# A nanobody on the strands of a DUF3630 protein

The binder covers a patch of β-strands, bordered by helices and a loop, on a DUF3630 domain-containing protein from Photobacterium. This surface offers aromatic and aliphatic side chains, polar groups and exposed backbone. Every structure and binding outcome here is computed, and none has been measured.

Target sequence: MLVEQRNFTLCGNQQGNACVRVIPTGKLEVIIADDESLCEAEFSQLWFNKAGMKTLLVCREQEQVCWQLDLTNKDAKELECLIESAQEEFEILMRAL

Starting nanobody: EVQLVESGGGVVQPGRSLRLSCAASGFSIRNFAMHWVRQAPGKGLEWIGNIFFDGSTDYNPSLKSLVTISRDDSTNTLYLQMNSLRAEDTAIYYCARDEGTRVGGGEPIEYWGKGTLVTVSS

Computed backbone of the complex, before any changes:
């Protein structure tokens, strides 16, 4: 069970790159290269908002936005697939026990 | 309880301008993507545009030069400014709160107002 990592080029008014790590037990870790801060979220805090040619990844806590990433639609789909794959692999391992 | 109430519709002459309002309650509009959508008689829904958490906006390319979306976070109100109105702009105008799609699956969650009718007629 592997931590998948991707670098995404941010779009829209954001500039730069984000290093996104998919933690298979249900967490996302994000480092934005520009300020090098670590943002974290449980999958349950995360939403995709489609906006024409881009998709926003939004972290909310109690209906308040904590942080967001502006991703291309292609990169957002890739991230969604990585998360789904991680969830499926984790479920398969837990059943084998 | 989430509520969205549109107002400002009515009969307006072609070539005039009109500003619609959407009063939100039960949540803070700055934390959600907010949309304007319209439905002309006998037609499907047409997306007009939206405003995001950081105040940035996107518009339907066919309407971009004619409309402006803004919000006032202190009054929790979303606005649609429409200019150079034409008969084809006759429609029911809705505002909507867009939560997005939950990561890990599920259906999109949206909340809609009741709409306000705009009739462009001489």

Numbering runs sequentially along each chain, not by an antibody scheme. Of the nanobody's binding loops, CDR1 meets target Arg60 and Glu63 through Val65, CDR2 covers target Ala51, Leu56, Val58 and Val65, and CDR3 runs along target Leu46 through Phe48. Each variant is made from and compared with the parent, the best design so far.

## CDR1 and the strand beside CDR3

Given F32D and T101V, binding is expected to be greatly diminished. In the parent, Phe32 rests against target Arg60 and Glu63, while Thr101 pairs its backbone with target Phe48. The variant cannot be placed reliably. A carboxylate beside Glu63 may be repelled, but the two replacements are not separated.

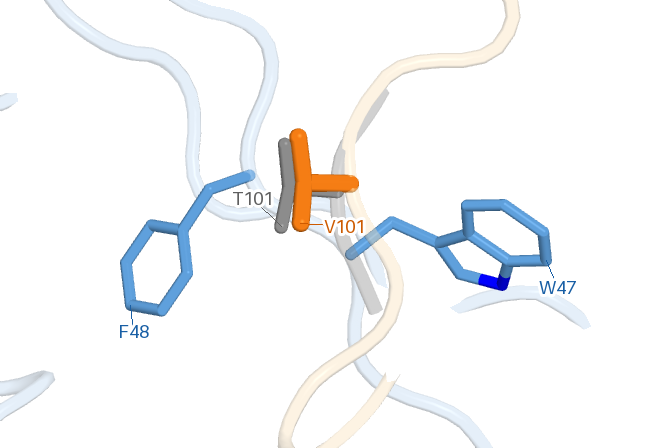
T101V beside target Trp47 and Phe48, with the old side chain gray, the new one orange and target residues blue. These views use one predicted model apiece and draw its polar contacts as dashes; some don't hold up in repeat predictions, and the text doesn't count them.

For the binder carrying N31Y, predicted association is strongly disfavored. Asn31 lies against target Gln64 and Val65, hydrogen-bonding to the Val65 backbone and, through its own backbone, to target Arg60. No dependable pose emerges with tyrosine, whose ring probably cannot reproduce the small amide's fit.

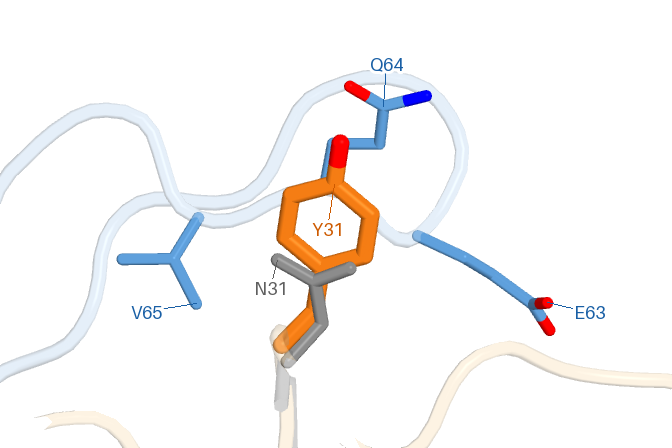
N31Y, laid onto the parent's pose, near target Glu63, Gln64 and Val65.

With G100F and V103I, modelled binding deteriorates sharply. The parent's Gly100 skims target Trp47, Phe48 and Asn49, and Val103 nestles among target Phe43, Leu46, Trp47, Phe48 and Ile83. Both replacements add bulk, so crowding is plausible, although the variant's pose is too uncertain to show it.

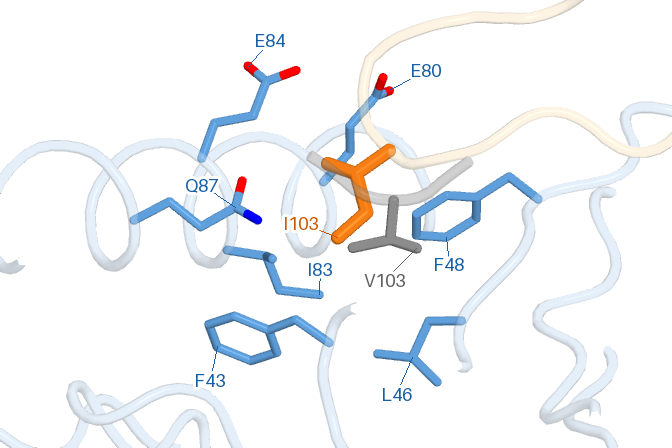
V103I among target Phe43, Leu46, Phe48 and Ile83.

## Around target Trp47 and Asn49

The R102P variant's affinity is estimated to be higher than the parent's. Arginine and proline both lie against target Trp47, so the contacts alone do not explain the gain. Proline may hold CDR3 in a suitable shape while presenting a nonpolar ring to the indole. R102P is carried forward.

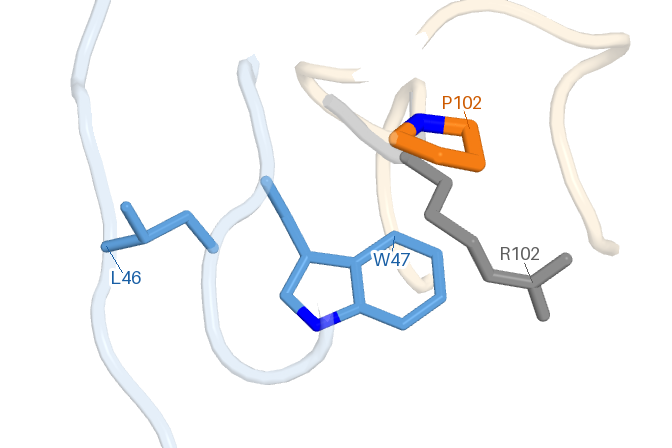
R102P beside target Leu46 and Trp47.

If T101I and I109T are made, the nanobody is predicted to bind about equally well. Ile101 keeps the backbone hydrogen bond to target Phe48, which needs no side-chain hydroxyl. Thr109 gives up only a glancing contact with target Trp47. The parent is retained.

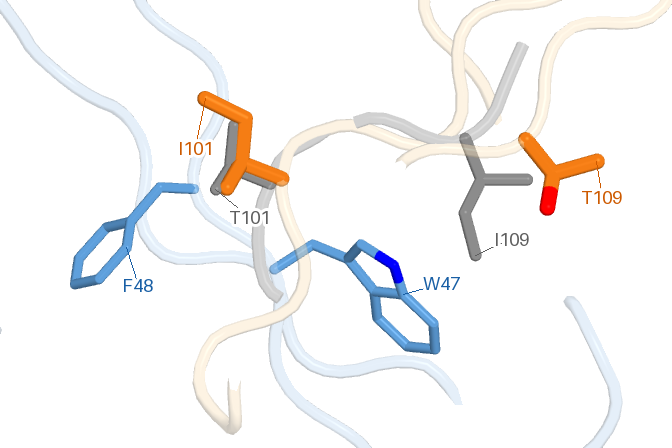
T101I and I109T with target Trp47 and Phe48.

Given A33I and E110I, binding is expected to improve. Ala33 in CDR1 scarcely reaches target Asn49, whereas the longer isoleucine packs against it, and binder Phe53 gains contact with target Gln68. Position 110 has no steady target contact before or after. Ile33 is thus the likelier contributor, though it is not tested alone. Both replacements join the parent.

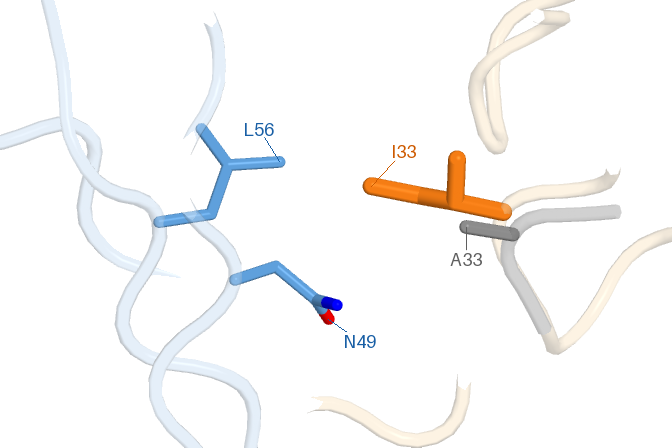
A33I near target Asn49 and Leu56.

For the binder carrying T101M and P102I, predicted association is disfavored. The backbone bond to target Phe48 and position 102's contact with target Trp47 persist, but binder Asn31 loses its packing against target Val65, as does binder Val103 against Trp47. Removing proline's constraint may loosen the fit, though methionine could also contribute.

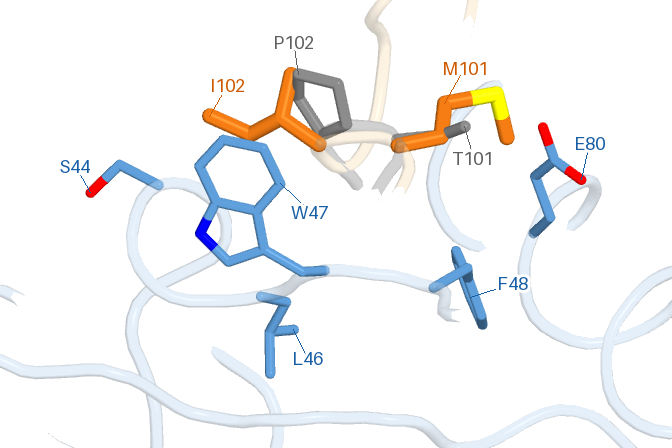
T101M and P102I beside target Leu46, Trp47 and Phe48.

With R97Q and G100H, modelled binding falls steeply. Gln97 forfeits the arginine's salt bridge to target Glu63. His100 presses on target Trp47, which glycine only brushes, while CDR1 loses packing against target Asn49, Glu63 and Gln64. Lost charge pairing, displacement by the histidine ring, or both may be responsible.

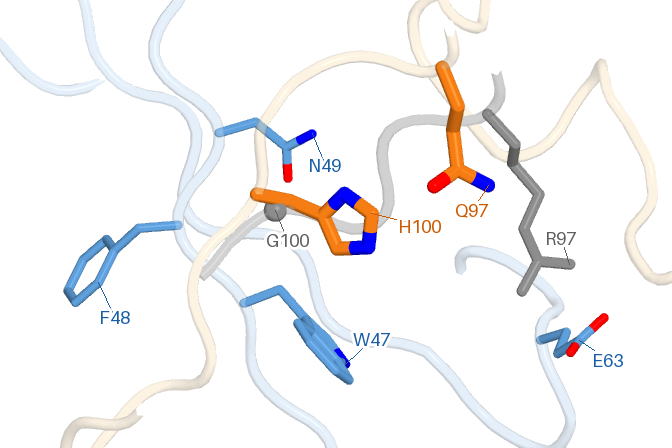
G100H and R97Q with target Trp47, Phe48, Asn49 and Glu63.

The affinity of the variant with E99D and V103A is estimated to exceed the parent's. Asp99 preserves packing against target Trp47 and a backbone hydrogen bond to target Arg60. Ala103 no longer packs against target Phe43 or Trp47, but keeps target Leu46, Phe48 and Ile83. The backbone of binder Asp98 gains a hydrogen bond to target Asn49, suggesting that CDR3 settles more snugly. Both replacements are carried forward.

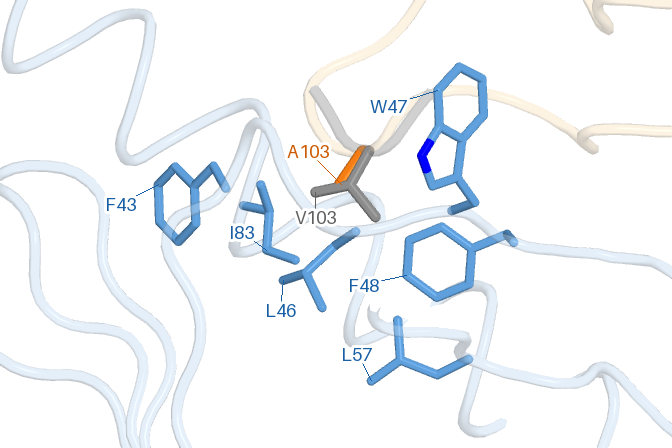
V103A among target Phe43, Leu46, Trp47, Phe48 and Ile83.

If G100V and G105S are made, the nanobody is predicted to bind far worse. The parent's Gly100 grazes the target strand around Phe48, and Gly105 grazes target Glu84. The variant has no trustworthy pose. Either glycine may allow a close approach or backbone turn that larger residues hinder.

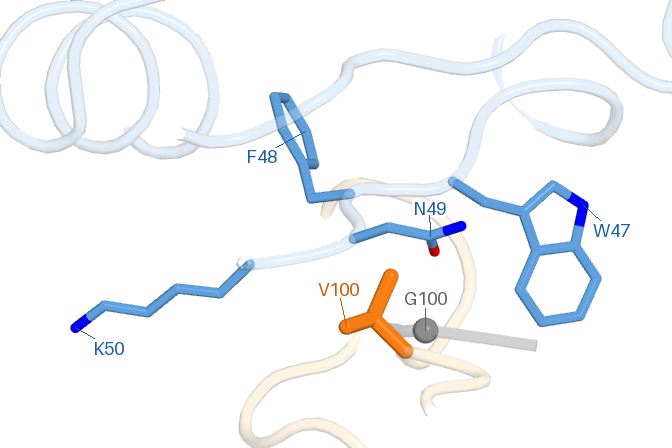
G100V along target Trp47, Phe48, Asn49 and Lys50.

## The polar contacts of CDR1 and CDR3

Given F32P and I109T, binding is expected to be much weaker. Thr109 still meets target Trp47, but Pro32 trades the phenyl ring's packing against target Arg60 and Glu63 for a faint touch on Arg60. Neighboring Asn31 loses both hydrogen bonds and its contact with target Gln64, suggesting that proline distorts CDR1. A new salt bridge from binder Asp99 to Arg60 does not compensate.

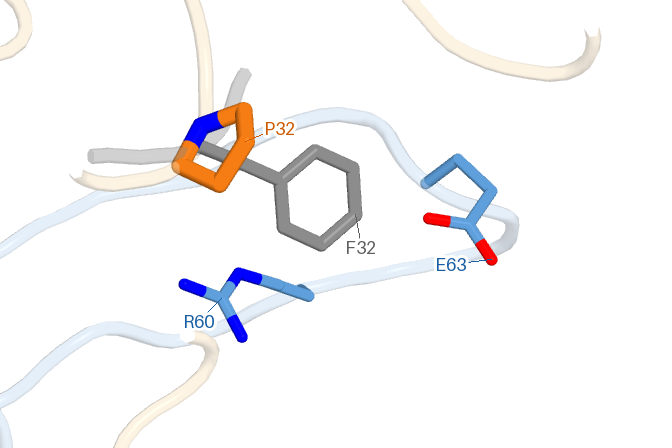
F32P beside target Arg60 and Glu63.

For the binder carrying D98Y, predicted association is less favorable than the parent's. Asp98 hydrogen-bonds to target Asn49 through both backbone and side chain. Tyrosine instead leans on Asn49 and bonds to the backbone of target Lys50, apparently a poor exchange for the compact pair of polar contacts.

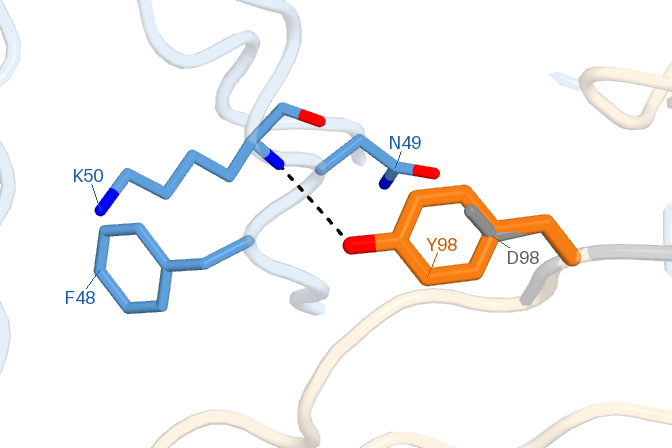
D98Y near target Phe48, Asn49 and Lys50.

## The hydrophobic cluster and target Trp47

With A103V and I109V, modelled binding holds steady. Val103 regains target Phe43 and Trp47, and Val109 meets Trp47 as isoleucine does. The extra packing brings no evident benefit, hinting that the earlier gain owes more to Asp99 than to Ala103. The parent stays.

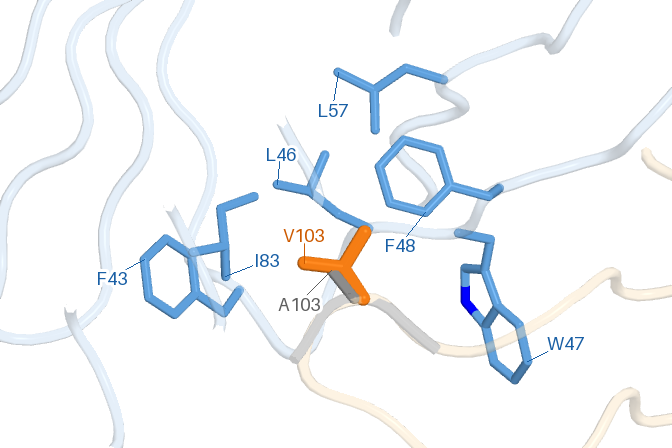
A103V among target Phe43, Leu46, Trp47, Phe48 and Ile83.

The affinity of the variant with F27P and A103G is estimated to be close to the parent's. Pro27 in CDR1 rests on target Glu63, which phenylalanine hardly reaches. Gly103 loses packing against target Leu46, Phe48 and Ile83 but keeps the backbone bond to Leu46. That bond may matter more than the side chain, or the replacements may offset each other. Neither is kept.

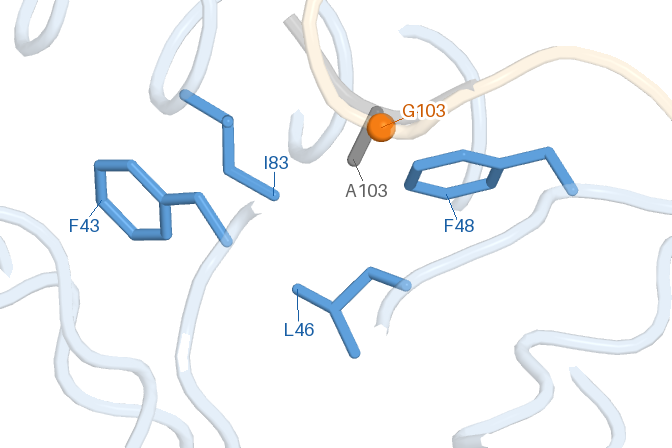
A103G with target Phe43, Leu46, Phe48 and Ile83.

If I109W is made, the nanobody is predicted to bind about as well as before. Both side chains lie against target Trp47. The larger ring finds no additional partner, consistent with a permissive position at the rim, and Ile109 remains.

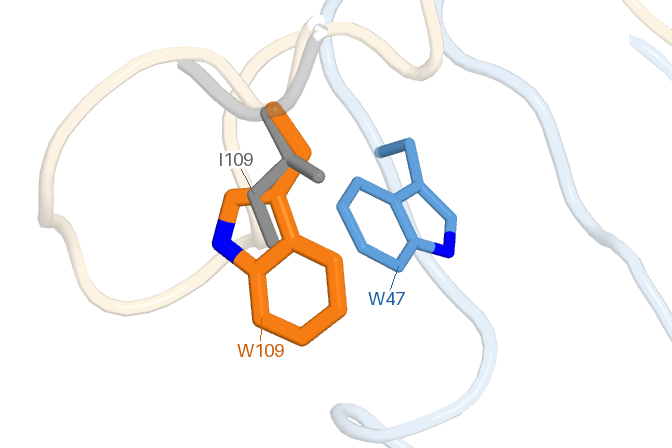
I109W beside target Trp47.

## The flanks of the interface

Given N31Q and G105K, binding is expected to be essentially unaltered. Gln31, also an amide, preserves the hydrogen bonds to target Arg60 and Val65 and contact with target Gln64, but sheds packing against target Glu63 and Val65. Lys105 forms a salt bridge with target Glu88, where glycine only skirts target Glu84. With no net gain, the parent stands.

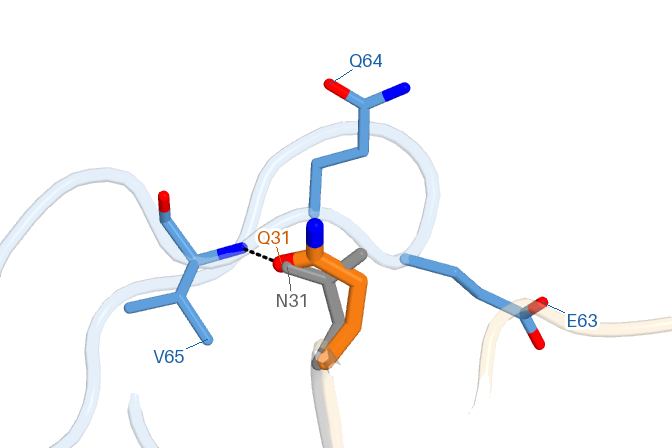
N31Q near target Glu63, Gln64 and Val65.

For the binder carrying I109V alone, predicted association is on par with the parent's. Valine maintains the contact with target Trp47, so isoleucine's extra carbon appears dispensable. The replacement is not adopted.

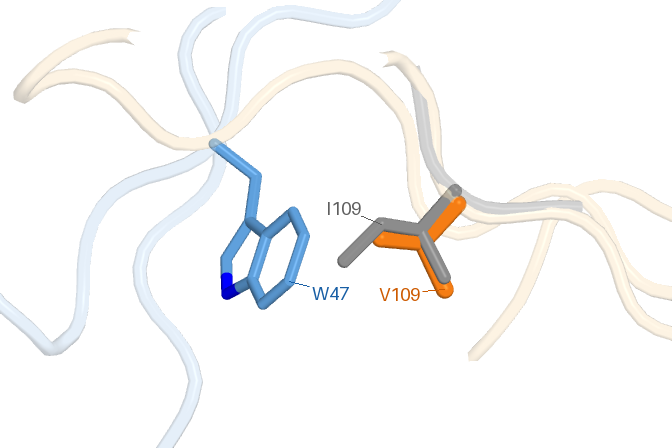
I109V beside target Trp47.

With N31R and A103L, modelled binding deteriorates greatly. Arg31 loses the asparagine's hydrogen bonds and merely brushes target Val65. Leu103 keeps its backbone bond to target Leu46 and contact with target Ile83, but exchanges packing against target Leu46 and Phe48 for Phe43. Binder Asp98 also loses a hydrogen bond to target Asn49. The missing amide is a likely cause, though leucine's bulk may add strain.

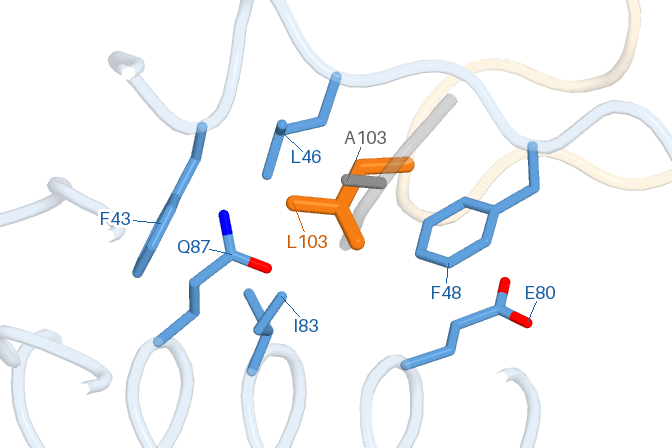
A103L among target Phe43, Leu46, Phe48 and Ile83.

The affinity of the variant with N31L and I109S is estimated to be far below the parent's. Ser109 still contacts target Trp47, but nonpolar Leu31 makes neither of asparagine's hydrogen bonds and only grazes target Glu63 through Val65. Binder Phe53 loses target Val65, and Asp98 loses a bond to target Asn49. New contacts from binder Ile33 to target Leu56 and from the Gly100 backbone to Asn49 do not make up the deficit, which again points to the amide.

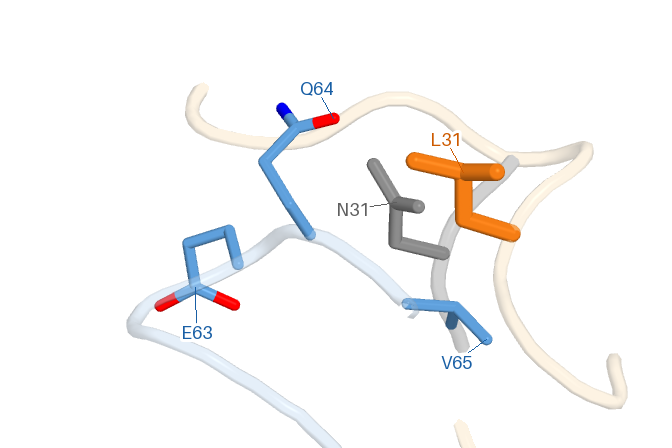
N31L near target Glu63, Gln64 and Val65.

## The interface as a whole

The best design carries A33I, E99D, R102P, V103A and E110I. Its predicted binding is far better than that of the starting nanobody, and its interface is modelled with confidence.

Final sequence: EVQLVESGGGVVQPGRSLRLSCAASGFSIRNFIMHWVRQAPGKGLEWIGNIFFDGSTDYNPSLKSLVTISRDDSTNTLYLQMNSLRAEDTAIYYCARDDGTPAGGGEPIIYWGKGTLVTVSS

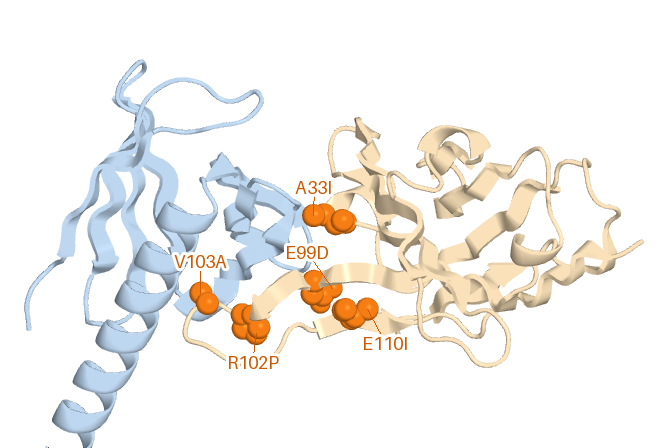
The final complex, with the target pale blue, the binder pale orange and side chains that differ from the start as orange spheres.

In CDR1, the predictions favor an amide at position 31 for the target Val65 backbone, phenylalanine at 32 against target Arg60 and Glu63, and probably isoleucine at 33 against target Asn49. In CDR2, Phe52 and Phe53 cover the nonpolar patch around target Leu56, although neither is varied.

In CDR3, they favor backbone pairing from positions 101 and 103 to target Phe48 and Leu46, with proline between them against target Trp47. Position 103 appears best kept no larger than valine. Asp98 suits target Asn49, while Arg97 opposite target Glu63, Asp99 and Gly100 draw support only from paired replacements. Position 109 accepts hydrophobic side chains from valine to tryptophan.

The predictions argue against losing the amide at 31 or placing tyrosine at 98 and, less directly, against aspartate or proline at 32, a neutral residue at 97 and added bulk at 100. On this surface, extra packing seldom appears to repay a lost hydrogen bond.